The target, an ABM domain-containing protein from an Actinomycetes bacterium: MILIAGSFPVDGTKREAIIEATSAVRVATLAEDGCFEYRFSFACDDDNTVLIFEEWRDQEALTAHFSTPHLAAFQGQMVQFLVGAPSIDRYEASSKGTLR

The starting binder, a 77-residue minibinder: HEEAEEEAELRQEIYWFLIYLIVRLKRMIKEGDEDALEFAEEIEEIIEELEEEVNYPFLYGLLEYVRELREEIEEQQ

Structure prediction before any mutation:
Amino acid sequence: MILIAGSFPVDGTKREAIIEATSAVRVATLAEDGCFEYRFSFACDDDNTVLIFEEWRDQEALTAHFSTPHLAAFQGQMVQFLVGAPSIDRYEASSKGTLR
Amino acid sequence: HEEAEEEAELRQEIYWFLIYLIVRLKRMIKEGDEDALEFAEEIEEIIEELEEEVNYPFLYGLLEYVRELREEIEEQQ
């Protein structure tokens, strides 16, 4: 299973536009084969930080995601919100279990 | 399969490279850097050249945004 975790430094005064754009790409991405989670959040301690967390079945599913029209549309929109370089990491998880 | 993965990775690398340039342009504008206009024009040329070689849908949105930034710089002069 592939996990993606990252942060985007944004202009938090554009909160409503950020929510609209991220909600649109989330809805479309969740319909993709092999997408288990695709969520944006604002950081609790920083109004100018957006976090992303993604869960993908495998690299094939993630690679297919890169070619989708909804990601491309979001990629063209995201630049308007950025005030710094994003930091995004990829993890390979051997298993997932409920902690509680 | 392998070729498709390599192509997708190249597409993402190009995307992040352009994001890096545009974020730098935005910082230059905020700081009043005198070279911001020239840098904006250079980014536009890079994206326009890419559009001649590849059909990446995100290029349109990035190009339109860079053009808006350049126009804003010109209006401040």
């Amino acid at each position: 299973m592939i996990l993606i975790a990252g942060s985007f430094p944004v202009d938090g005064t554009k909160r409503e536009a950020i929510i609209e754009a991220t909600s649109a790409v989330r809805v479309a991405t969740l319909a993709e084969d092999g997408c288990f989670e695709y969520r944006f959040s604002f950081a609790c301690d920083d109004d100018n930080t957006v976090l992303i967390f993604e869960e993908w079945r495998d690299q094939e599913a993630l690679t297919a995601h890169f070619s989708t029209p909804h990601l491309a549309a979001f990629q063209g929109q995201m630049v308007q919100f950025l005030v710094g370089a994003p930091s995004i990491d990829r993890y390979e998880a051997s298993s997932k279990g409920t902690l509680r | 399969h392998e070729e498709a993965e390599e192509e997708a990775e190249l597409r993402q690398e190009i995307y992040w490279f352009l994001i890096y340039l545009i974020v730098r342009l935005k910082r230059m504008i905020k700081e009043g850097d005198e070279d911001a206009l020239e840098f904006a024009e250079e980014i536009e040329e890079i994206i326009e050249e890419l559009e001649e070689e590849v059909n990446y849908p995100f290029l349109y949105g990035l190009l339109e945004y860079v053009r808006e930034l350049r126009e804003e710089i010109e209006e401040q002069q």

The site ran along a helical stretch of the target, from Thr63 to Phe81, and through a loop to the strand residue Ile88. It offered hydrophobic side chains such as Phe66, Val79 and Leu82, alongside polar Gln75 and exposed backbone. The binder met it with its first and third helices. Every structure here, and every gain or loss of binding, was computed rather than measured. Each round made substitutions in the reference, the best design so far.

## Round 1

The binder received Arg11Thr, Tyr15Arg and Leu62Ala. Arg11 had grazed target Phe66 and Ser67, Tyr15 had packed against target Gln75 and hydrogen-bonded to its backbone, and Leu62 had rested on target Val79.

The predicted effect on binding was detrimental. Arg15 hydrogen-bonded to target Gln75 and the Phe66 backbone, but Ala62 made no lasting contact, and binder Ile19 left target Leu82. The new polar bonds apparently did not repay the lost packing.

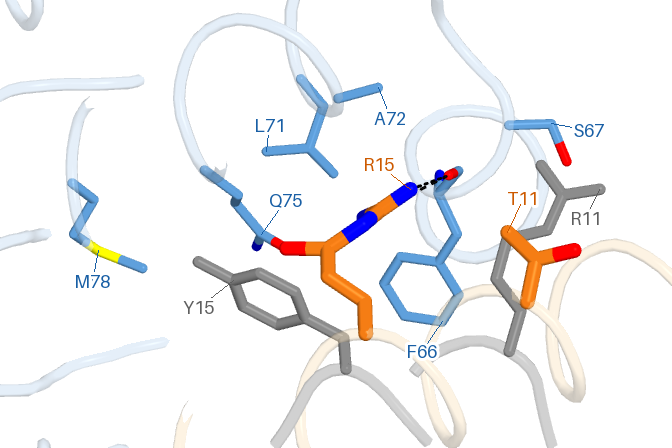
Tyr15Arg and Arg11Thr near target Phe66, Leu71 and Gln75, with old side chains gray, new ones orange and target residues blue. These views use one predicted model apiece and draw its polar contacts as dashes; some don't hold up in repeat predictions, and the text doesn't count them.

## Round 2

Tyr15Asn, Val23Asp and Tyr65Asn replaced binder residues that had met target Gln75, Leu82 and Gly84, and Val79 and Gln80, respectively.

Predicted binding strength shrank sharply, and the variant could not be placed reliably. Small polar groups, one of them charged, were probably poor covers for this greasy surface.

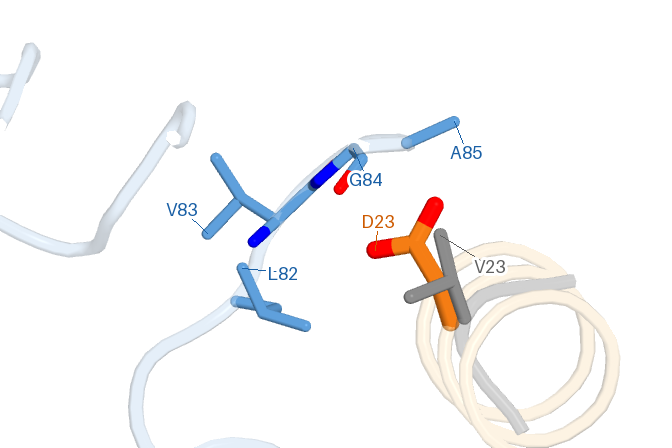
Val23Asp, laid onto the reference pose, beside target Leu82, Val83 and Gly84.

## Round 3

Trp16Phe, Ile19Tyr and Phe58Ile came next. Binder Trp16 had lain on target Pro86 and Ile88, Ile19 on target Val79 and Leu82, and Phe58 on target Ala72 and Gln75.

The variant was predicted to associate far less readily than the reference. No dependable complex emerged, so the cause was unclear, although tyrosine may have been too bulky at 19.

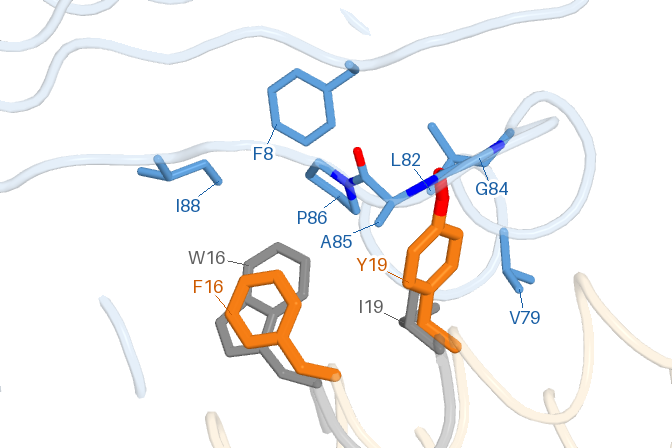
Ile19Tyr and Trp16Phe near target Val79, Leu82, Pro86 and Ile88.

## Round 4

This round combined Glu5Asp, Gln12Phe, Val23Leu and Lys26Glu. Binder Glu5 had brushed target Thr63, Gln12 had rested on target Phe66, and Val23 on the target's loop. Lys26 had hydrogen-bonded to the backbone of target Val79, Gln80 and Leu82.

The model made this a much weaker binder, with an uncertain position. Lysine can donate hydrogen bonds to backbone carbonyls, whereas glutamate would repel them, a plausible contributor.

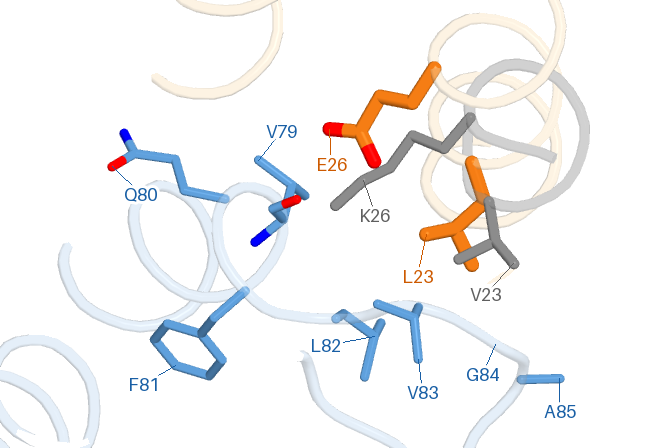
Val23Leu and Lys26Glu beside target Val79, Gln80, Leu82 and Gly84.

## Round 5

The substitutions were Gln12Asp, Ile19Ser, Gly61Ile and Leu62Asn. Binder Gln12 had contacted target Phe66, Ile19 and Leu62 had flanked target Val79, and Gly61 had skimmed target Gly76.

Together they appeared strongly unfavorable in the prediction. Ile61 packed against target Gly76, but Asp12 disengaged, Ser19 and Asn62 only grazed target Val79, and binder Tyr65 left it. Surrounding that valine with polar groups was probably costly.

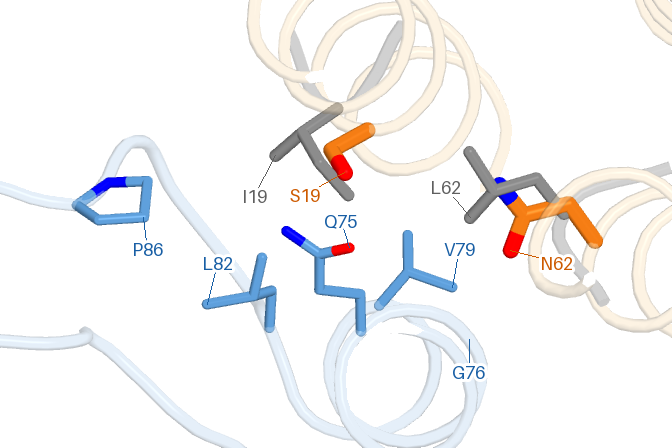
Ile19Ser and Leu62Asn around target Gly76, Val79 and Leu82.

## Round 6

Gln12Ile, Val23His and Lys26Ser altered the binder's contacts with target Phe66, the Leu82 and Gly84 patch, and the backbone around Gln80, respectively.

The computed effect was severely detrimental, leaving no trustworthy binding arrangement. Serine was presumably too short to bridge the backbone as lysine had, and histidine may have fitted the loop poorly.

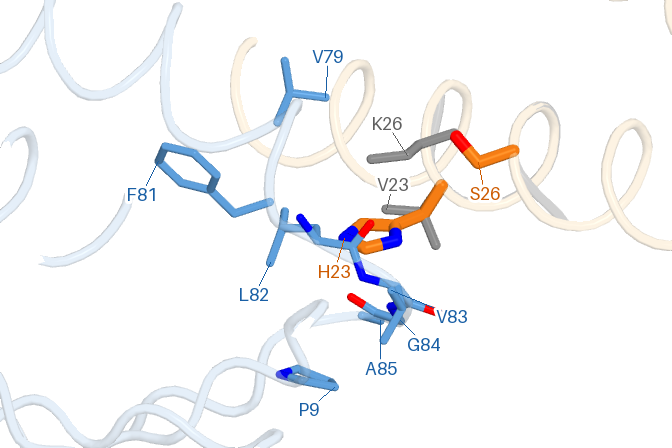
Val23His and Lys26Ser, laid onto the reference pose, near target Val79, Leu82 and Gly84.

## Round 7

Arg11Leu, Gln12Met and Leu62Met changed two binder residues facing target Phe66 and one resting on target Val79.

Modelled binding strength fell. Met12 kept its packing, but Leu11 and Met62 touched the target only lightly, and binder Tyr15 lost its hydrogen bond. Hydrophobic character evidently added little without a close fit.

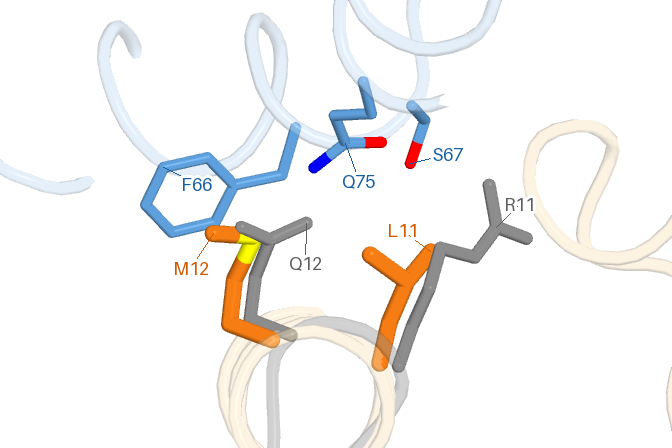
Gln12Met and Arg11Leu beside target Phe66, Ser67 and Gln75.

## Round 8

The binder took Ala4Val, Glu5Leu, Gln12Asn and Ile22Thr. Ala4 and Glu5 had brushed target Thr63, Gln12 had met target Phe66, and Ile22 target Val79.

Association was expected to be far poorer. Leu5 reached target Gln59 and Thr22 stayed on target Val79, but the shorter Asn12 scarcely reached target Phe66. Packing on target Leu82 and Ala72 also thinned, suggesting a generally looser fit.

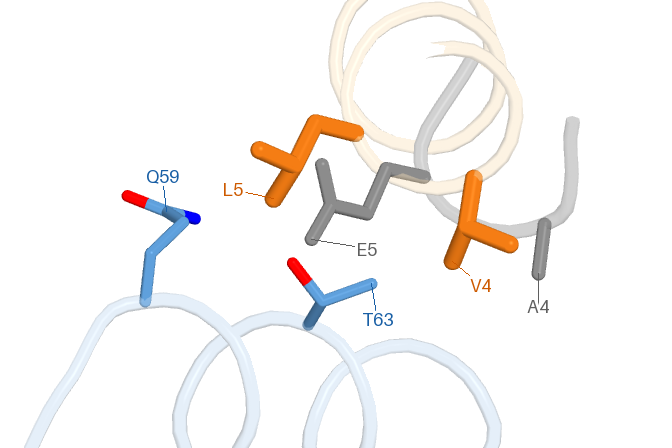
Glu5Leu and Ala4Val near target Gln59 and Thr63.

## Round 9

Ile22Leu, Pro57Arg and Phe58Leu were combined. Binder Ile22 had touched target Val79, while Pro57 and Phe58 had shared target Ala72, with Phe58 also covering Gln75.

The result was probably a weaker binder, by computation. Leu22 held its contact, but Arg57 made none consistently and Leu58 kept only target Gln75. Uncovering target Ala72 was a likely cost.

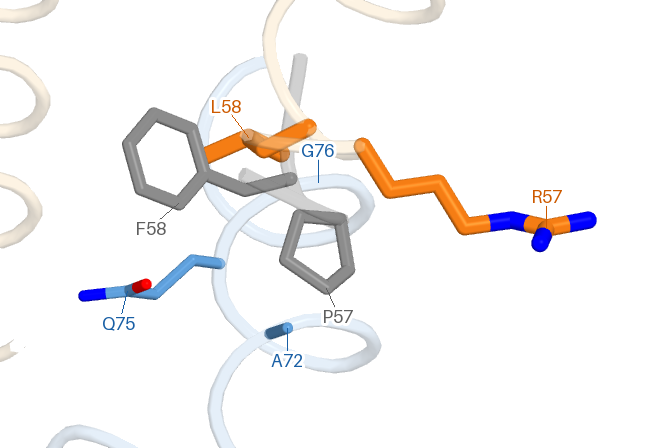
Phe58Leu and Pro57Arg beside target Ala72, Gln75 and Gly76.

## Round 10

Phe58Leu returned with Leu62Thr and Tyr65His. Binder Phe58 had covered target Ala72 and Gln75, and the other two had packed against target Val79, Tyr65 also against Gln80.

The set was predicted to be unfavorable. His65 retained its partners, but Leu58 again missed target Ala72 and Thr62 only skimmed target Val79. The smaller side chains presumably covered the target's helix less completely.

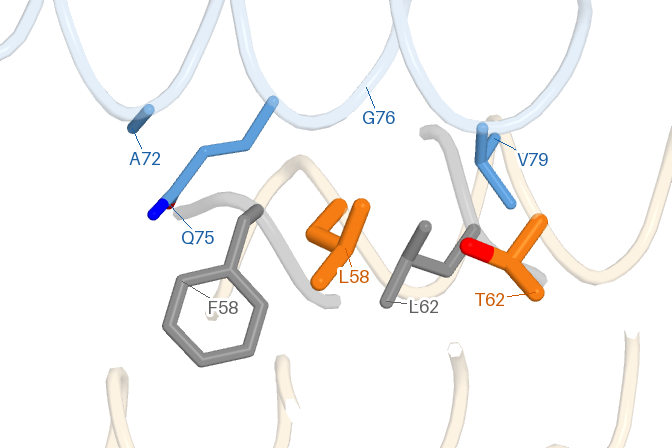
Phe58Leu and Leu62Thr along target Ala72, Gln75, Gly76 and Val79.

## Round 11

Gln12Glu, Gly61Lys and Tyr65Arg placed charges where the binder had met target Phe66, Gly76, and Val79 and Gln80, respectively.

The predicted effect was very detrimental, and no convincing complex formed in the model. Those target residues offered no opposite charge to offset the cost of shedding water.

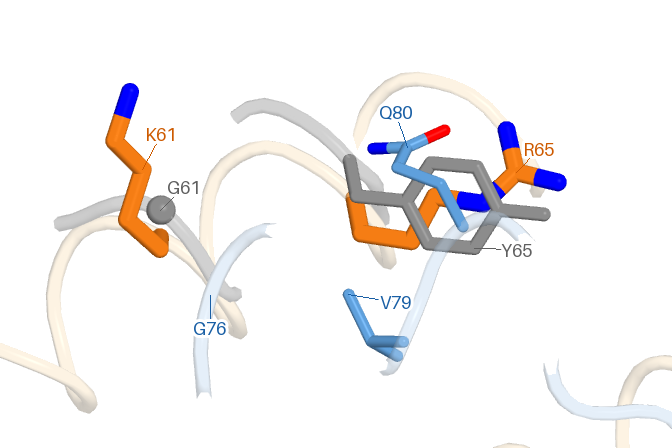
Tyr65Arg and Gly61Lys near target Gly76, Val79 and Gln80.

## Round 12

Arg11Ile, Trp16Phe and Gly61Tyr followed. Binder Arg11 had grazed target Phe66 and Ser67, Trp16 had covered target Pro86 and Ile88, and Gly61 had hardly touched target Gly76.

Predicted binding strength grew, and the variant became the reference. Ile11 packed against target Phe66, Phe16 preserved the tryptophan's contacts, and Tyr61 lay over target Ala72 and Ala73. Small alanines leave room for a ring, so added coverage probably helped, though no substitution was tested alone.

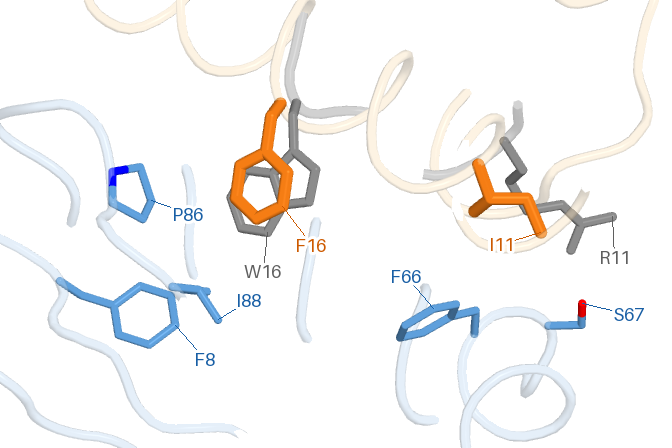
Trp16Phe and Arg11Ile with target Phe66, Pro86 and Ile88.

## Round 13

The new reference received Glu5Arg, Ile19Trp and Leu62Met. Here binder Glu5 had touched target Gln59, Ile19 target Val79, Leu82 and Pro86, and Leu62 target Val79.

The variant was computed to associate much less readily. Arg5 moved to target Thr63, and Met62 kept its partner. Trp19 left target Val79, reached target Phe8 and hydrogen-bonded to the Gly84 backbone. These contacts did not explain the decline, but crowding at 19 would also fit round 3.

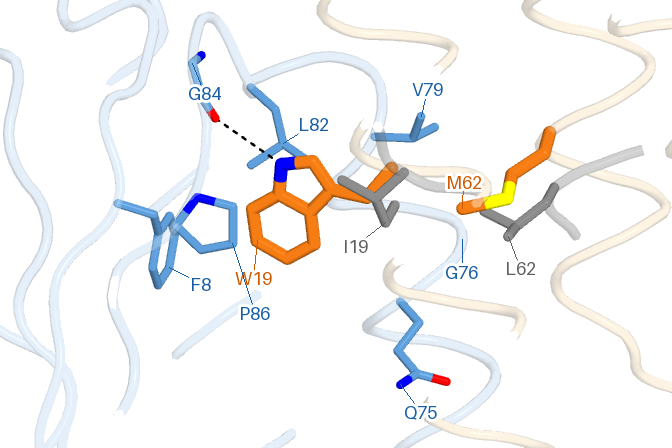
Ile19Trp and Leu62Met among target Phe8, Val79, Leu82, Gly84 and Pro86.

## Round 14

Ala4Ser, Ile22Met and Phe58Val replaced binder residues that had brushed target Thr63, packed against target Val79, and covered target Ala72 and Gln75, respectively.

The prediction indicated a weaker binder. All these contacts survived, so they gave no clear explanation. Valine may simply have buried less surface than the ring.

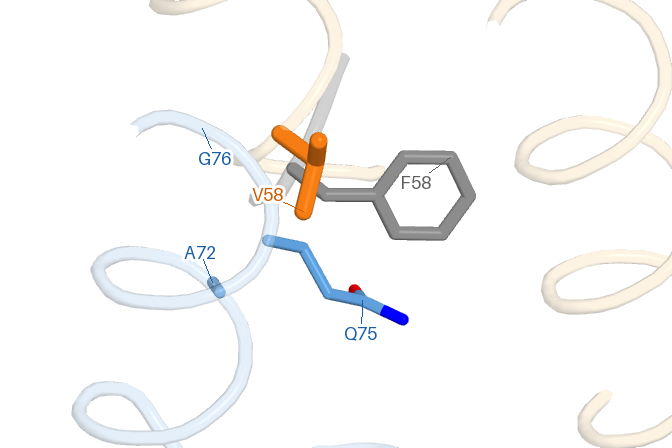
Phe58Val beside target Ala72, Gln75 and Gly76.

## Round 15

Ala4Lys, Ala8Glu and Ile22Tyr enlarged three binder side chains. Ala4 had skimmed target Thr63, Ala8 had nestled against target Thr63 and Phe66, and Ile22 against target Val79.

They appeared highly unfavorable to modelled binding. Lys4 disengaged, and Glu8 exchanged target Phe66 for Ser67. Tyr22 stayed on target Val79, but binder Lys26 lost its bonds to the target's Val79 and Gln80 backbone, perhaps displaced by the neighboring ring.

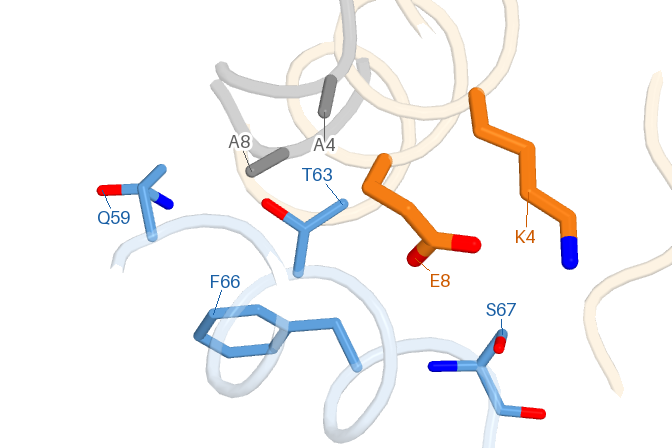
Ala8Glu and Ala4Lys near target Thr63, Phe66 and Ser67.

## Round 16

This round introduced Tyr15Trp, Arg24Glu, Lys26Met and Arg70Ile. Binder Tyr15 had rested on target Gln75 and Lys26 had bound the target's backbone, while neither arginine had a lasting contact.

The expected effect was strongly detrimental. Trp15 extended to target Met78, but Met26 could not replace lysine's hydrogen bonds, and nearby hydrophobic packing loosened. As in rounds 4 and 6, losing the lysine was a likely factor.

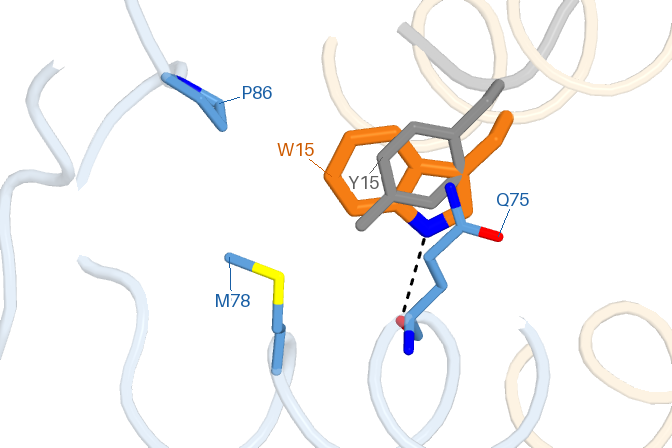
Tyr15Trp with target Gln75, Met78 and Pro86.

## Round 17

Gln12Asn, Val23Thr and Tyr61Phe changed binder residues lying on target Phe66, Leu82 and Gly84, and Ala72 and Ala73, respectively.

Computed binding strength dropped steeply. Phe61 added target Gly76 and Thr23 kept its contacts, but Asn12 again hardly reached target Phe66. That shortfall, or threonine's hydroxyl against a nonpolar patch, may have been responsible.

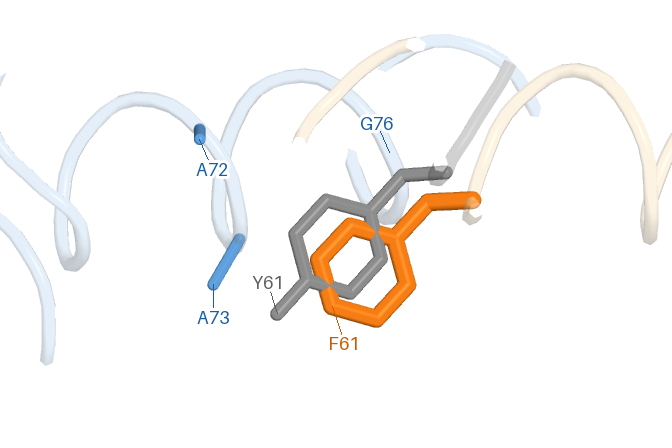
Tyr61Phe over target Ala72, Ala73 and Gly76.

## Round 18

The substitutions were Glu2Leu, Ala4Pro, Ile19Ala and Gly32Arg. Binder Glu2 and Gly32 lay in loops without lasting target contacts, Ala4 had brushed target Thr63, and Ile19 had packed against target Val79, Leu82 and Pro86.

The variant was predicted to associate more readily and became the reference. Leu2 and Arg32 stayed off the target, and Pro4 and Ala19 only grazed it, but binder Val23 gained target Val83. A small nonpolar residue at 19 may have let the helix settle closer, although serine there had accompanied a large decline.

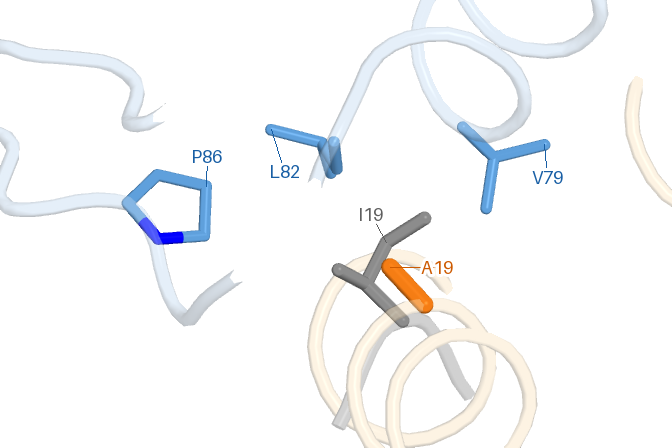
Ile19Ala near target Val79, Leu82 and Pro86.

## Round 19

Tyr15Phe, Glu51Lys and Leu62Ala were added. Binder Tyr15 had packed against target Gln75 and hydrogen-bonded to its backbone, Leu62 had touched target Val79, and Glu51, in the second helix, had no stable contact.

The model indicated a stronger binder, and all three were kept. Phe15 gave up the hydrogen bond but covered target Gln75 and Val79. Ala62 and Lys51 made no lasting contact, yet binder Phe58 spread onto target Gly76 and Val79, and binder Tyr56 hydrogen-bonded to target Gln75. The rings may have filled the vacated space. Leu62Ala had accompanied a decline in round 1, so its value probably depended on its neighbors.

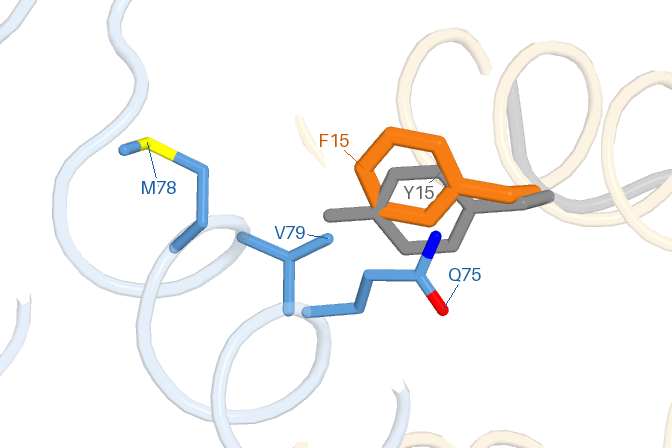
Tyr15Phe beside target Gln75, Met78 and Val79.

## What the predictions favored

The best design, carrying the substitutions of rounds 12, 18 and 19, was: HLEPEEEAELIQEIFFFLAYLIVRLKRMIKERDEDALEFAEEIEEIIEELKEEVNYPFLYYALEYVRELREEIEEQQ

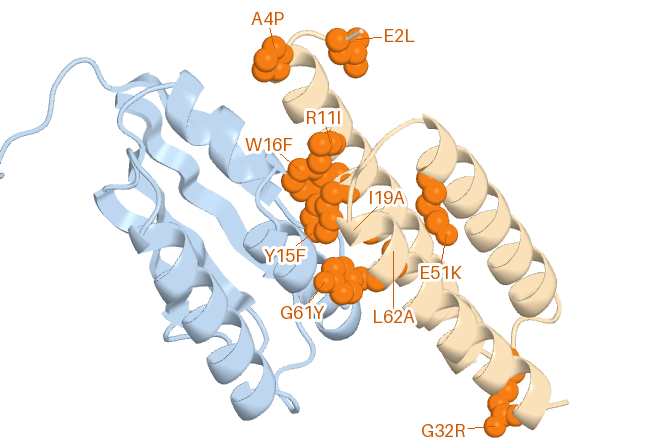
The whole final complex, with the target pale blue, the binder pale orange and side chains that differ from the start as orange spheres.

This design was predicted to bind far better than the start, with a confidently modelled interface. Because substitutions came in groups, the preferences of individual positions remained inferences.

The predictions favored aromatic cover for the target's helix: binder Phe15, Phe58, Tyr61 and Tyr65 over the stretch from Ala72 to Gln80, with Pro57 on target Ala72 and Tyr56 bonding to target Gln75. They favored compact hydrophobic residues at binder 22 and 23, against target Val79 and the loop, and a ring at 16 on target Pro86 and Ile88. Binder Lys26 supplied hydrogen bonds to the target's backbone, and Ala8 and Gln12 fitted against target Phe66. Every variant replacing Gln12, Ile22, Val23, Lys26, Phe58 or Tyr65 was predicted to be worse.

Binder positions 19 and 62 accepted alanine when surrounding residues covered target Val79. The predictions argued against large rings at 19 and 22, shorter side chains at 12 and 58, and small polar or charged groups on the target's hydrophobic surface.